How does a small protein grip a surface that offers mostly short side chains and bare backbone? That was the problem at this site on a DUF4440 domain-containing protein from Actinomycetes, where glycine, alanine, valine and proline lay among a few aromatic and polar residues.

The target had this sequence: MPDAHGEPAEFVLVEELPADGVLSNPMPAVRQIPLPIALALEPGSTGRVSAMEIPHVEDLADHTADEAAIRAIIADTEQAFNTGDAELFVEHMAANASGVGVTGVELAGRAATLEASRVAFAGPLKGQRARYEVAGITFVRPDVALARKHAWAVDEAGELVDVGHAMTALYVLTKEQGRWWVVARQNTLVG

The starting design was a 64-residue minibinder: MNERNRKAAESIVEQYREARRKHGKDSPETVDLLESLIKQYLYFQIGSYDPELLDYIREEVSKD

This is the structural model for those sequences.
């Protein structure tokens, strides 16, 4: 029975990089065994060896083209911000995509985000510029990705402007019929 | 208040004043525009949240 030893998994320092890093588990070398069991009292209990293991969730297919497409999506949002282009800003959003800004303001839907972008880019954001950088992309399914983006304020020459904080964002993306779509975005201030 | 937030706040107040001149102080057009401009700026902003931005806008709006 896999739980005979009861001890919690050994803590290891979790390295965030590389994306394919594997947490060390002191039990992987042990194949306990065997066997199943005529008196499996729980439904579906036979053969479950890894019930105590924490999964490494990453799709291992070749995602080179998918990664390039997602980086291009984020580059388009940078260009849209820097040129005040509201249509480009939402070009890659699913119809029901949602976003939460750094202050907790929510925008639900591509259409609401488009209208908000038009107003903001024509008004209070006019002339503001940013530099975006993709910090990493993880494929959790063949067609689901998480992208992390950093953003900084820059001036018209592209030089960093100290505004007290930078920003990071988590994008959730899904691939539909060969095209990647943003379905969620969460922004957070980074000091 | 940093310069980006000051310029944005000034832009919000200017658009409010234009709407107020056109539609009146308490019209839905004026009130909804002000709220929308603030919410949308706070959604898109990069850099520090600055409570002085809201205070500045409240003070300027209260003058009108």
């Amino acid at each position: 029975m896999p739980d005979a030893h009861g001890e919690p998994a050994e803590f290891v320092l979790v390295e965030e990089l590389p994306a394919d890093g594997v947490l060390s588990n002191p039990m992987p070398a042990v194949r306990q065994i065997p066997l199943p069991i005529a008196l499996a009292l729980e439904p579906g209990s036979t053969g479950r060896v890894s019930a105590m293991e924490i999964p490494h969730v990453e799709d291992l297919a070749d995602h080179t083209a998918d990664e390039a497409a997602i980086r291009a999506i984020i580059a388009d949002t940078e260009q849209a911000f820097n040129t005040g282009d509201a249509e480009l800003f939402v070009e890659h959003m699913a119809a029901n995509a949602s976003g939460v800004g750094v202050t907790g303001v929510e925008l639900a839907g591509r259409a609401a985000t488009l209208e908000a972008s038009r107003v903001a880019f024509a008004g209070p954001l006019k002339g503001q510029r940013a530099r975006y950088e993709v910090a990493g992309i993880t494929f959790v399914r063949p067609d689901v990705a998480l992208a992390r983006k950093h953003a900084w304020a820059v001036d018209e020459a592209g030089e960093l402007v100290d505004v007290g904080h930078a920003m990071t964002a988590l994008y959730v993306l899904t691939k539909e019929q060969g095209r990647w779509w943003v379905v969620a975005r969460q922004n957070t201030l980074v000091g | 208040m940093n310069e980006r937030n000051r310029k944005a706040a000034e832009s919000i107040v200017e658009q409010y004043r234009e709407a107020r001149r056109k539609h009146g102080k308490d019209s839905p057009e004026t009130v909804d525009l002000l709220e929308s401009l603030i919410k949308q700026y706070l959604y898109f902003q990069i850099g520090s949240y600055d409570p002085e931005l809201l205070d500045y806008i409240r003070e300027e709006v209260s003058k009108d």

All structures and effects on binding here were computed, and none was tested by experiment. Two binder helices and the loop after them faced the target. Each variant was built from, and compared with, the best design so far, called the template.

We began in the binder's second helix with Y43K. Tyr43 had lain across the target's Gly99, Val100, Gly101, Val105 and Leu107. By the model, the variant was less likely to bind, and it could not be placed reliably. A flat ring probably covered this glycine-rich strand better than a thin, charged chain could.

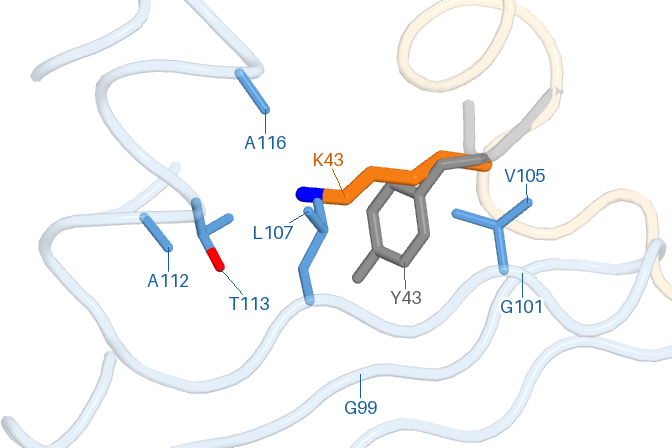
Y43K overlaid on the template's pose near target Gly99, Gly101, Val105 and Leu107, with the old side chain gray, the new one orange and target residues blue. Dashes in these pictures mark polar contacts in a single prediction; the discussion ignores those that don't recur across predictions.

G47R changed a loop glycine that only grazed the target's Val163, His165 and Leu189. Binding became less likely in the model, with no dependable pose. Arginine may have lacked room, or the loop may have needed glycine's flexibility.

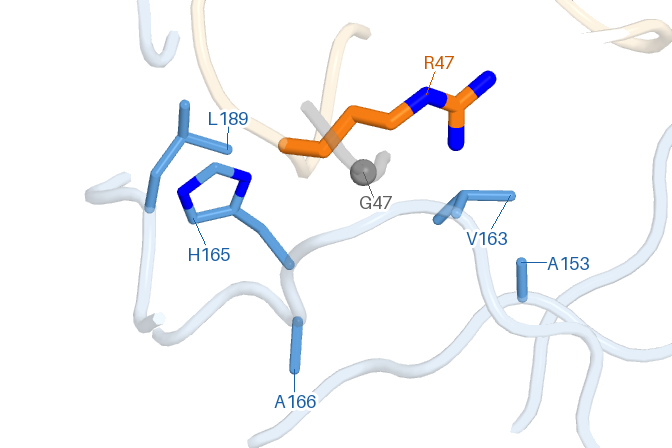
G47R overlaid on the template's pose near target Val163, His165 and Leu189.

I12F and L42F came together, replacing an isoleucine against target Pro124 and a leucine against target Thr103. The model rated the pair less likely to bind and left its placement uncertain. Either ring could have crowded the interface.

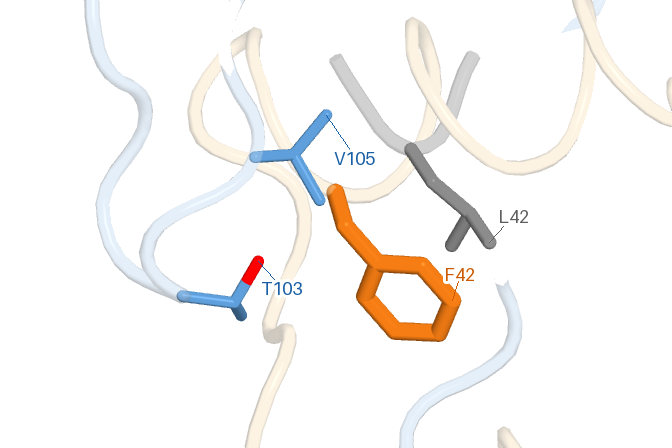
L42F beside target Thr103 and Val105.

Next were R4M and L42I. Arg4, in the first helix, had rested on the target's Gln128 and Ala153 and hydrogen-bonded to Gln128 and the Arg129 backbone, while Leu42 met Thr103. This variant was predicted less likely to bind, without a settled pose. Methionine cannot replace arginine's hydrogen bonds, though the edit at 42 may also have mattered.

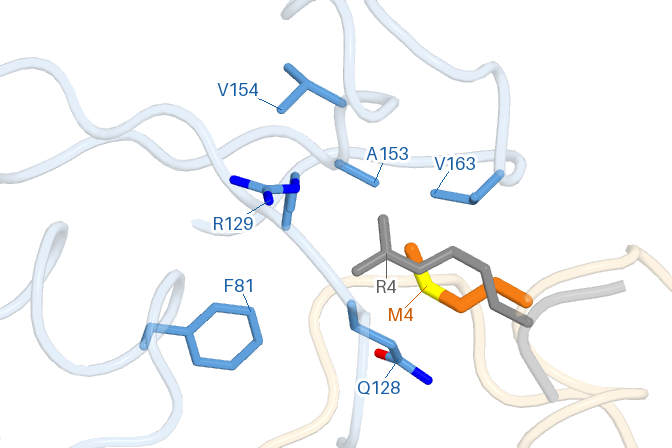
R4M near target Gln128, Arg129 and Ala153.

Q45M altered the start of the loop, where glutamine just brushed the target's Val102, Thr103 and Met167. The model found it far more likely to bind. Met45 packed against Thr103, and a flexible nonpolar chain plausibly suited these greasy surroundings better than an amide. This variant became the template.

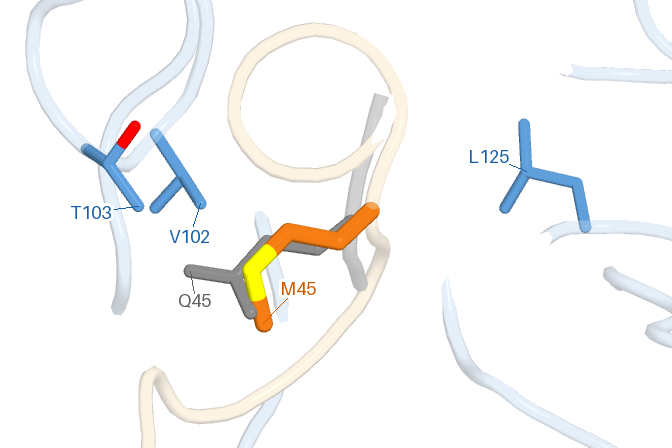
Q45M with target Val102, Thr103 and Leu125.

R4K was then paired with I46T. Arg4 still touched target Gln128, Ala153 and the Arg129 backbone, and Ile46 sat among target Phe81, Trp152, Ala153 and Met167. The modelled chance of binding fell sharply, and no trustworthy pose emerged. Lysine offers fewer hydrogen bonds and threonine less nonpolar surface, so either could have been responsible.

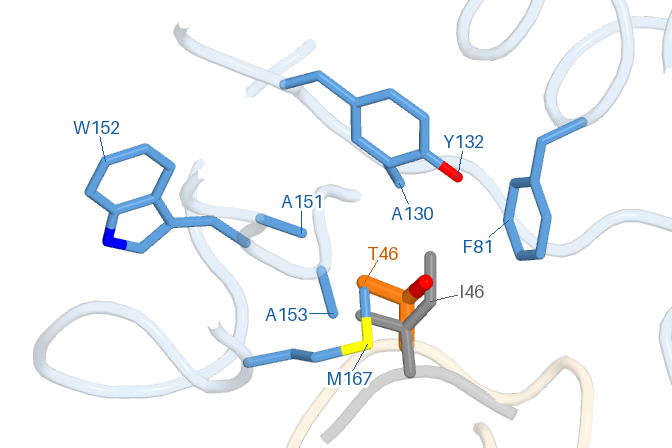
I46T among target Phe81, Trp152, Ala153 and Met167.

A8V enlarged a first-helix alanine that rested on target Pro124. It was much less likely to bind, by the model. Val8 kept that contact and Met45 gained target Val102, but Arg4 lost its packing on target Gln128 and Ala153, and the binder's Tyr41 lost its hydrogen bond to Gln128. The extra bulk seemed to nudge the helix away.

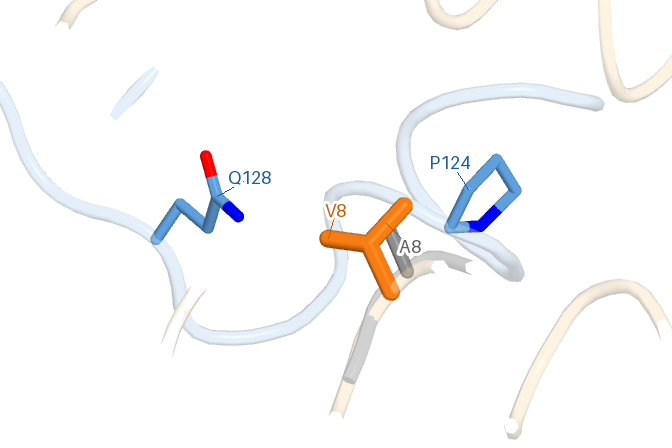
A8V beside target Pro124 and Gln128.

A8L put a longer side chain in place of the same alanine on Pro124. The model judged binding far less likely and could not position the binder with confidence. Again, space was the probable limit.

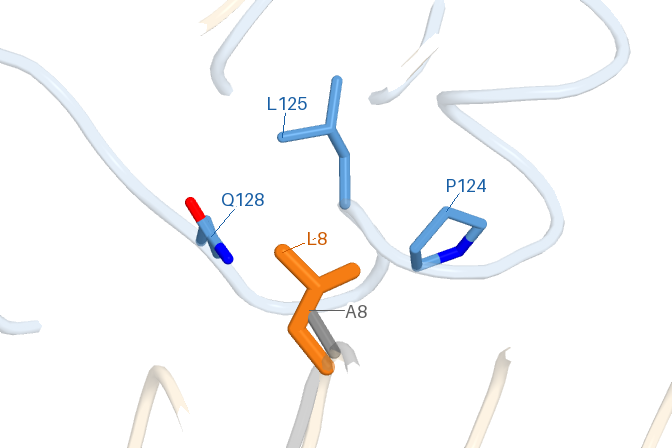
A8L overlaid on the template's pose near target Pro124, Leu125 and Gln128.

With A8P, that alanine gave way to proline. This too was predicted far less likely to bind, its pose unresolved. Proline is compact, but it lacks the backbone NH that a helix needs and may have distorted this one.

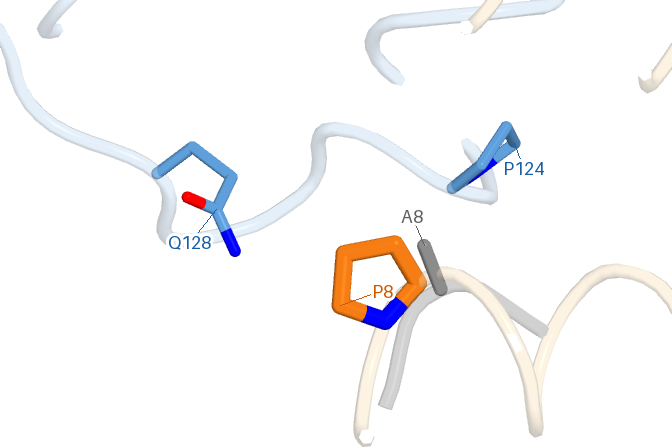
A8P near target Pro124 and Gln128.

K39G removed a second-helix side chain that leaned on target Val105. The variant was less likely to bind, according to the model. Gly39 hardly reached Val105, Met45 shifted from target Thr103 to Val102, and Ile46 added target Tyr132 and Ala151. Lost packing and a floppier helix may have outweighed those gains.

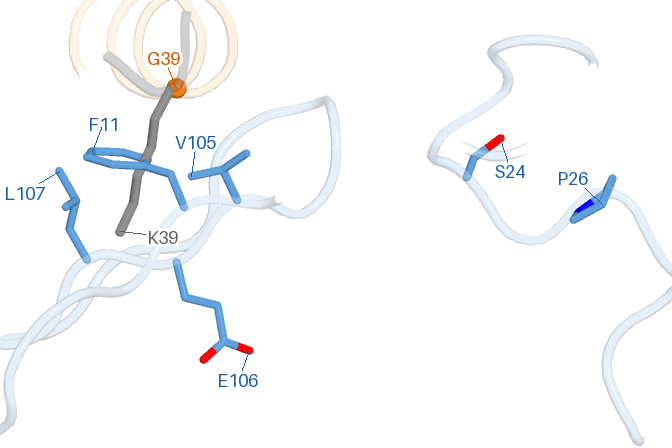
K39G near target Val105, Glu106 and Leu107.

K39R exchanged that lysine on Val105 for arginine. The predicted likelihood of binding stayed about the same, so the template was kept. Arg39 also packed on Val105, suggesting that either long, positively charged chain could serve.

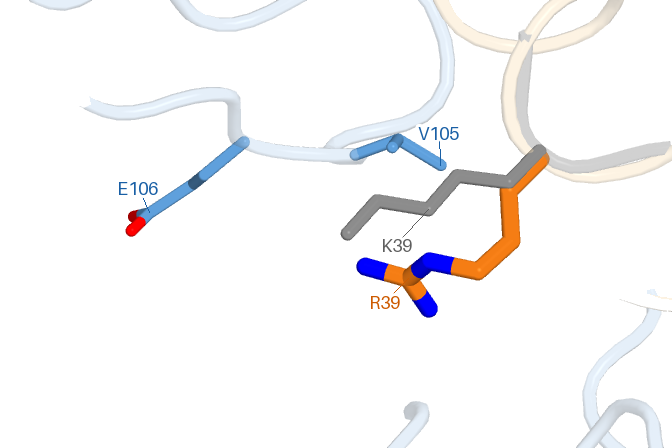
K39R with target Val105 and Glu106, the template overlaid on the variant's pose.

K39Y set a ring where the lysine had met Val105. By the model, binding was much less likely. Yet Tyr39 packed on target Val105 and Leu107 and hydrogen-bonded to the Glu106 backbone. The contacts did not explain the result, though lost charge or flexibility might have contributed.

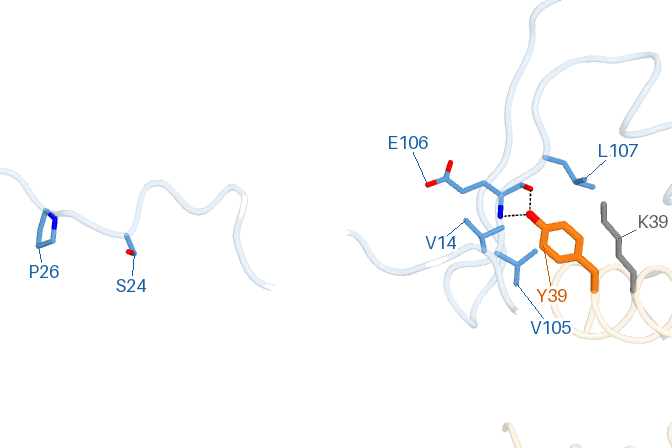
K39Y beside target Val105, Glu106 and Leu107.

I46A trimmed the loop isoleucine nestled among target Phe81, Trp152, Ala153 and Met167. The model made this variant far less likely to bind. Ala46 reached only Phe81. The binder's Met45 and Tyr43 lost target Thr103 and Val105, respectively, and its Leu42 lost a backbone hydrogen bond to Thr103. Filling this hydrophobic pocket apparently steadied the neighbours too.

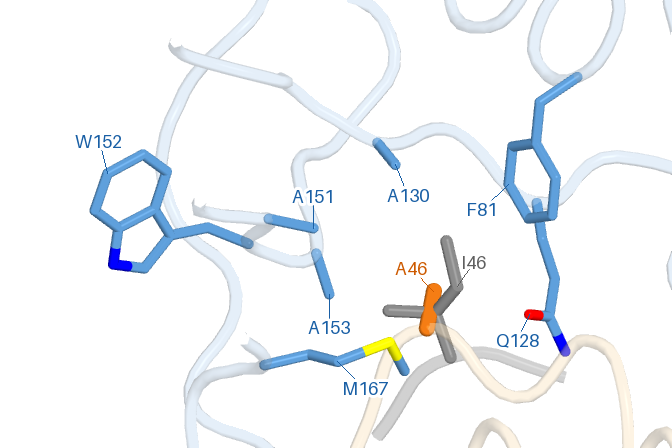
I46A among target Phe81, Trp152, Ala153 and Met167.

S11T added a methyl group to a first-helix serine that skimmed target Gly123 and Pro124. Binding was predicted to be far more likely. Thr11 packed on both, and the binder's Gln15 gained a hydrogen bond to the target's Ala122 backbone. The methyl probably closed a small gap against this loop, and the edit joined the template.

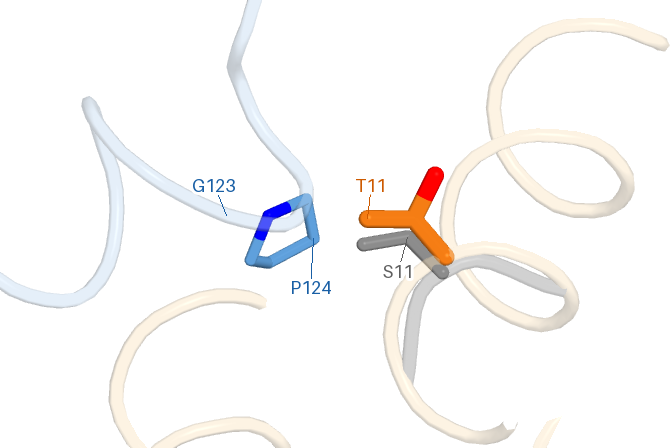
S11T beside target Gly123 and Pro124.

K39I and F44I both changed the second helix. Lys39 had touched target Val105, and Phe44 had been enclosed by target Phe89, Ala116, Ser117, Ala120 and Leu125. The pair was much less likely to bind in the model, which found no convincing placement. Isoleucine may have underfilled the ring's pocket, but replacing Lys39 had already proved costly on its own.

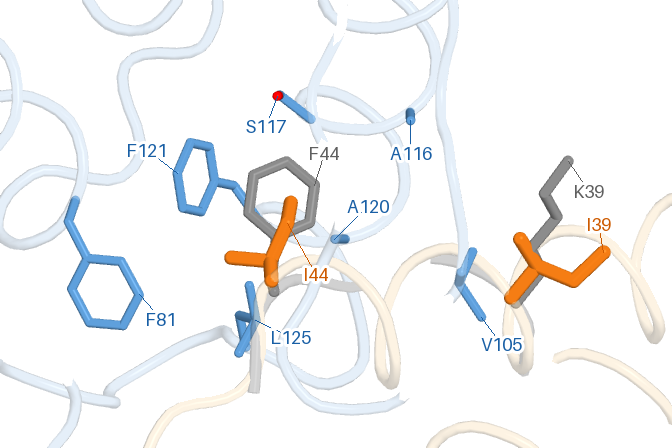
F44I and K39I with target Val105, Ala116, Ser117, Ala120 and Leu125.

L33R and Q40A lay along that same helix. Leu33 had no lasting target contact, and Gln40 packed on target Ala116 and Val119. The model rated this variant more likely to bind. Arg33 merely brushed Val119, while Ala40 kept both contacts and added target Ala120. Removing an amide from a nonpolar patch may have helped, although neither edit was tried alone. Both were carried forward.

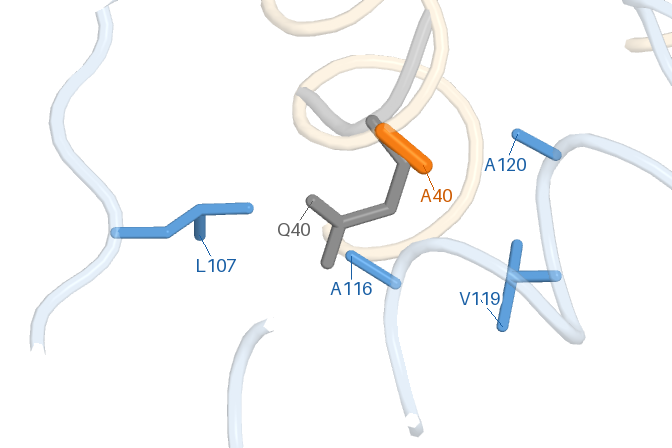
Q40A against target Ala116, Val119 and Ala120.

N2L came with A40Y. Asn2, at the binder's tip, had scarcely met target Val163, while Ala40 rested on target Ala116, Val119 and Ala120. The variant was about as likely to bind, by the model, and the template stood. Leu2 packed on target Asp162, and Tyr40 traded Ala120 for Leu107. Arg4 gained a salt bridge to Asp162 and a backbone hydrogen bond to Gln128, but lost its earlier bonds to Gln128, Arg129 and Val154. The gains and losses may have cancelled.

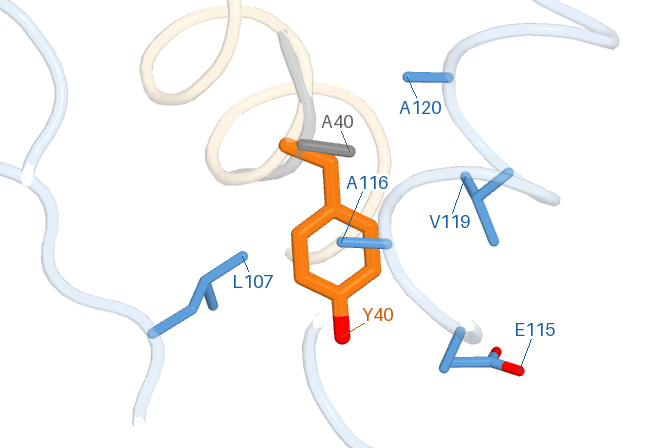
A40Y with target Leu107, Ala116, Val119 and Ala120.

The best design therefore carried S11T, L33R, Q40A and Q45M. By the model, it was far more likely to bind than the starting design, and its interface was confidently predicted.

Its sequence was: MNERNRKAAETIVEQYREARRKHGKDSPETVDRLESLIKAYLYFMIGSYDPELLDYIREEVSKD

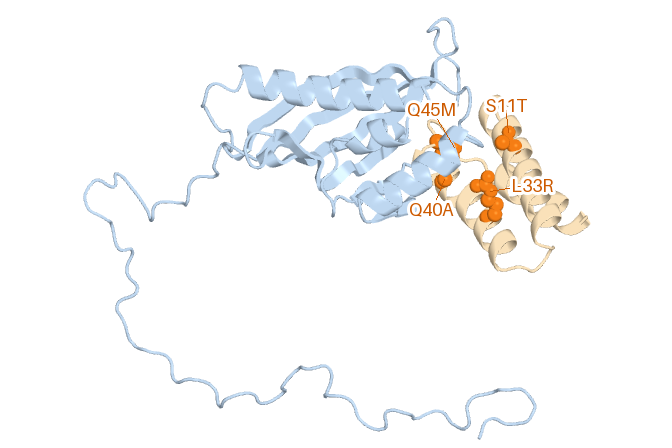
The final complex, with the target pale blue, the binder pale orange and side chains that differ from the start as orange spheres.

So what did this target want? The predictions favored a nonpolar core running from the binder's second helix into the loop: tyrosine at 43 over the glycine-rich strand, methionine at 45 against target Thr103, and isoleucine at 46 in the pocket by target Phe81. Phe44, Leu42, Ile12 and the hydrogen-bonding Arg4 also carried the interface, though each was edited only in a pair.

Against the target's Pro124 loop, the model preferred a close fit, with alanine at 8 and threonine at 11. At 39 it favored lysine or arginine. Alanine at 40 did well alongside Arg33, and tyrosine there was tolerated alongside Leu2. The predictions argued against bulk or proline at 8, lysine at 43, arginine at 47, glycine or tyrosine at 39, and shrinking the side chain at 46.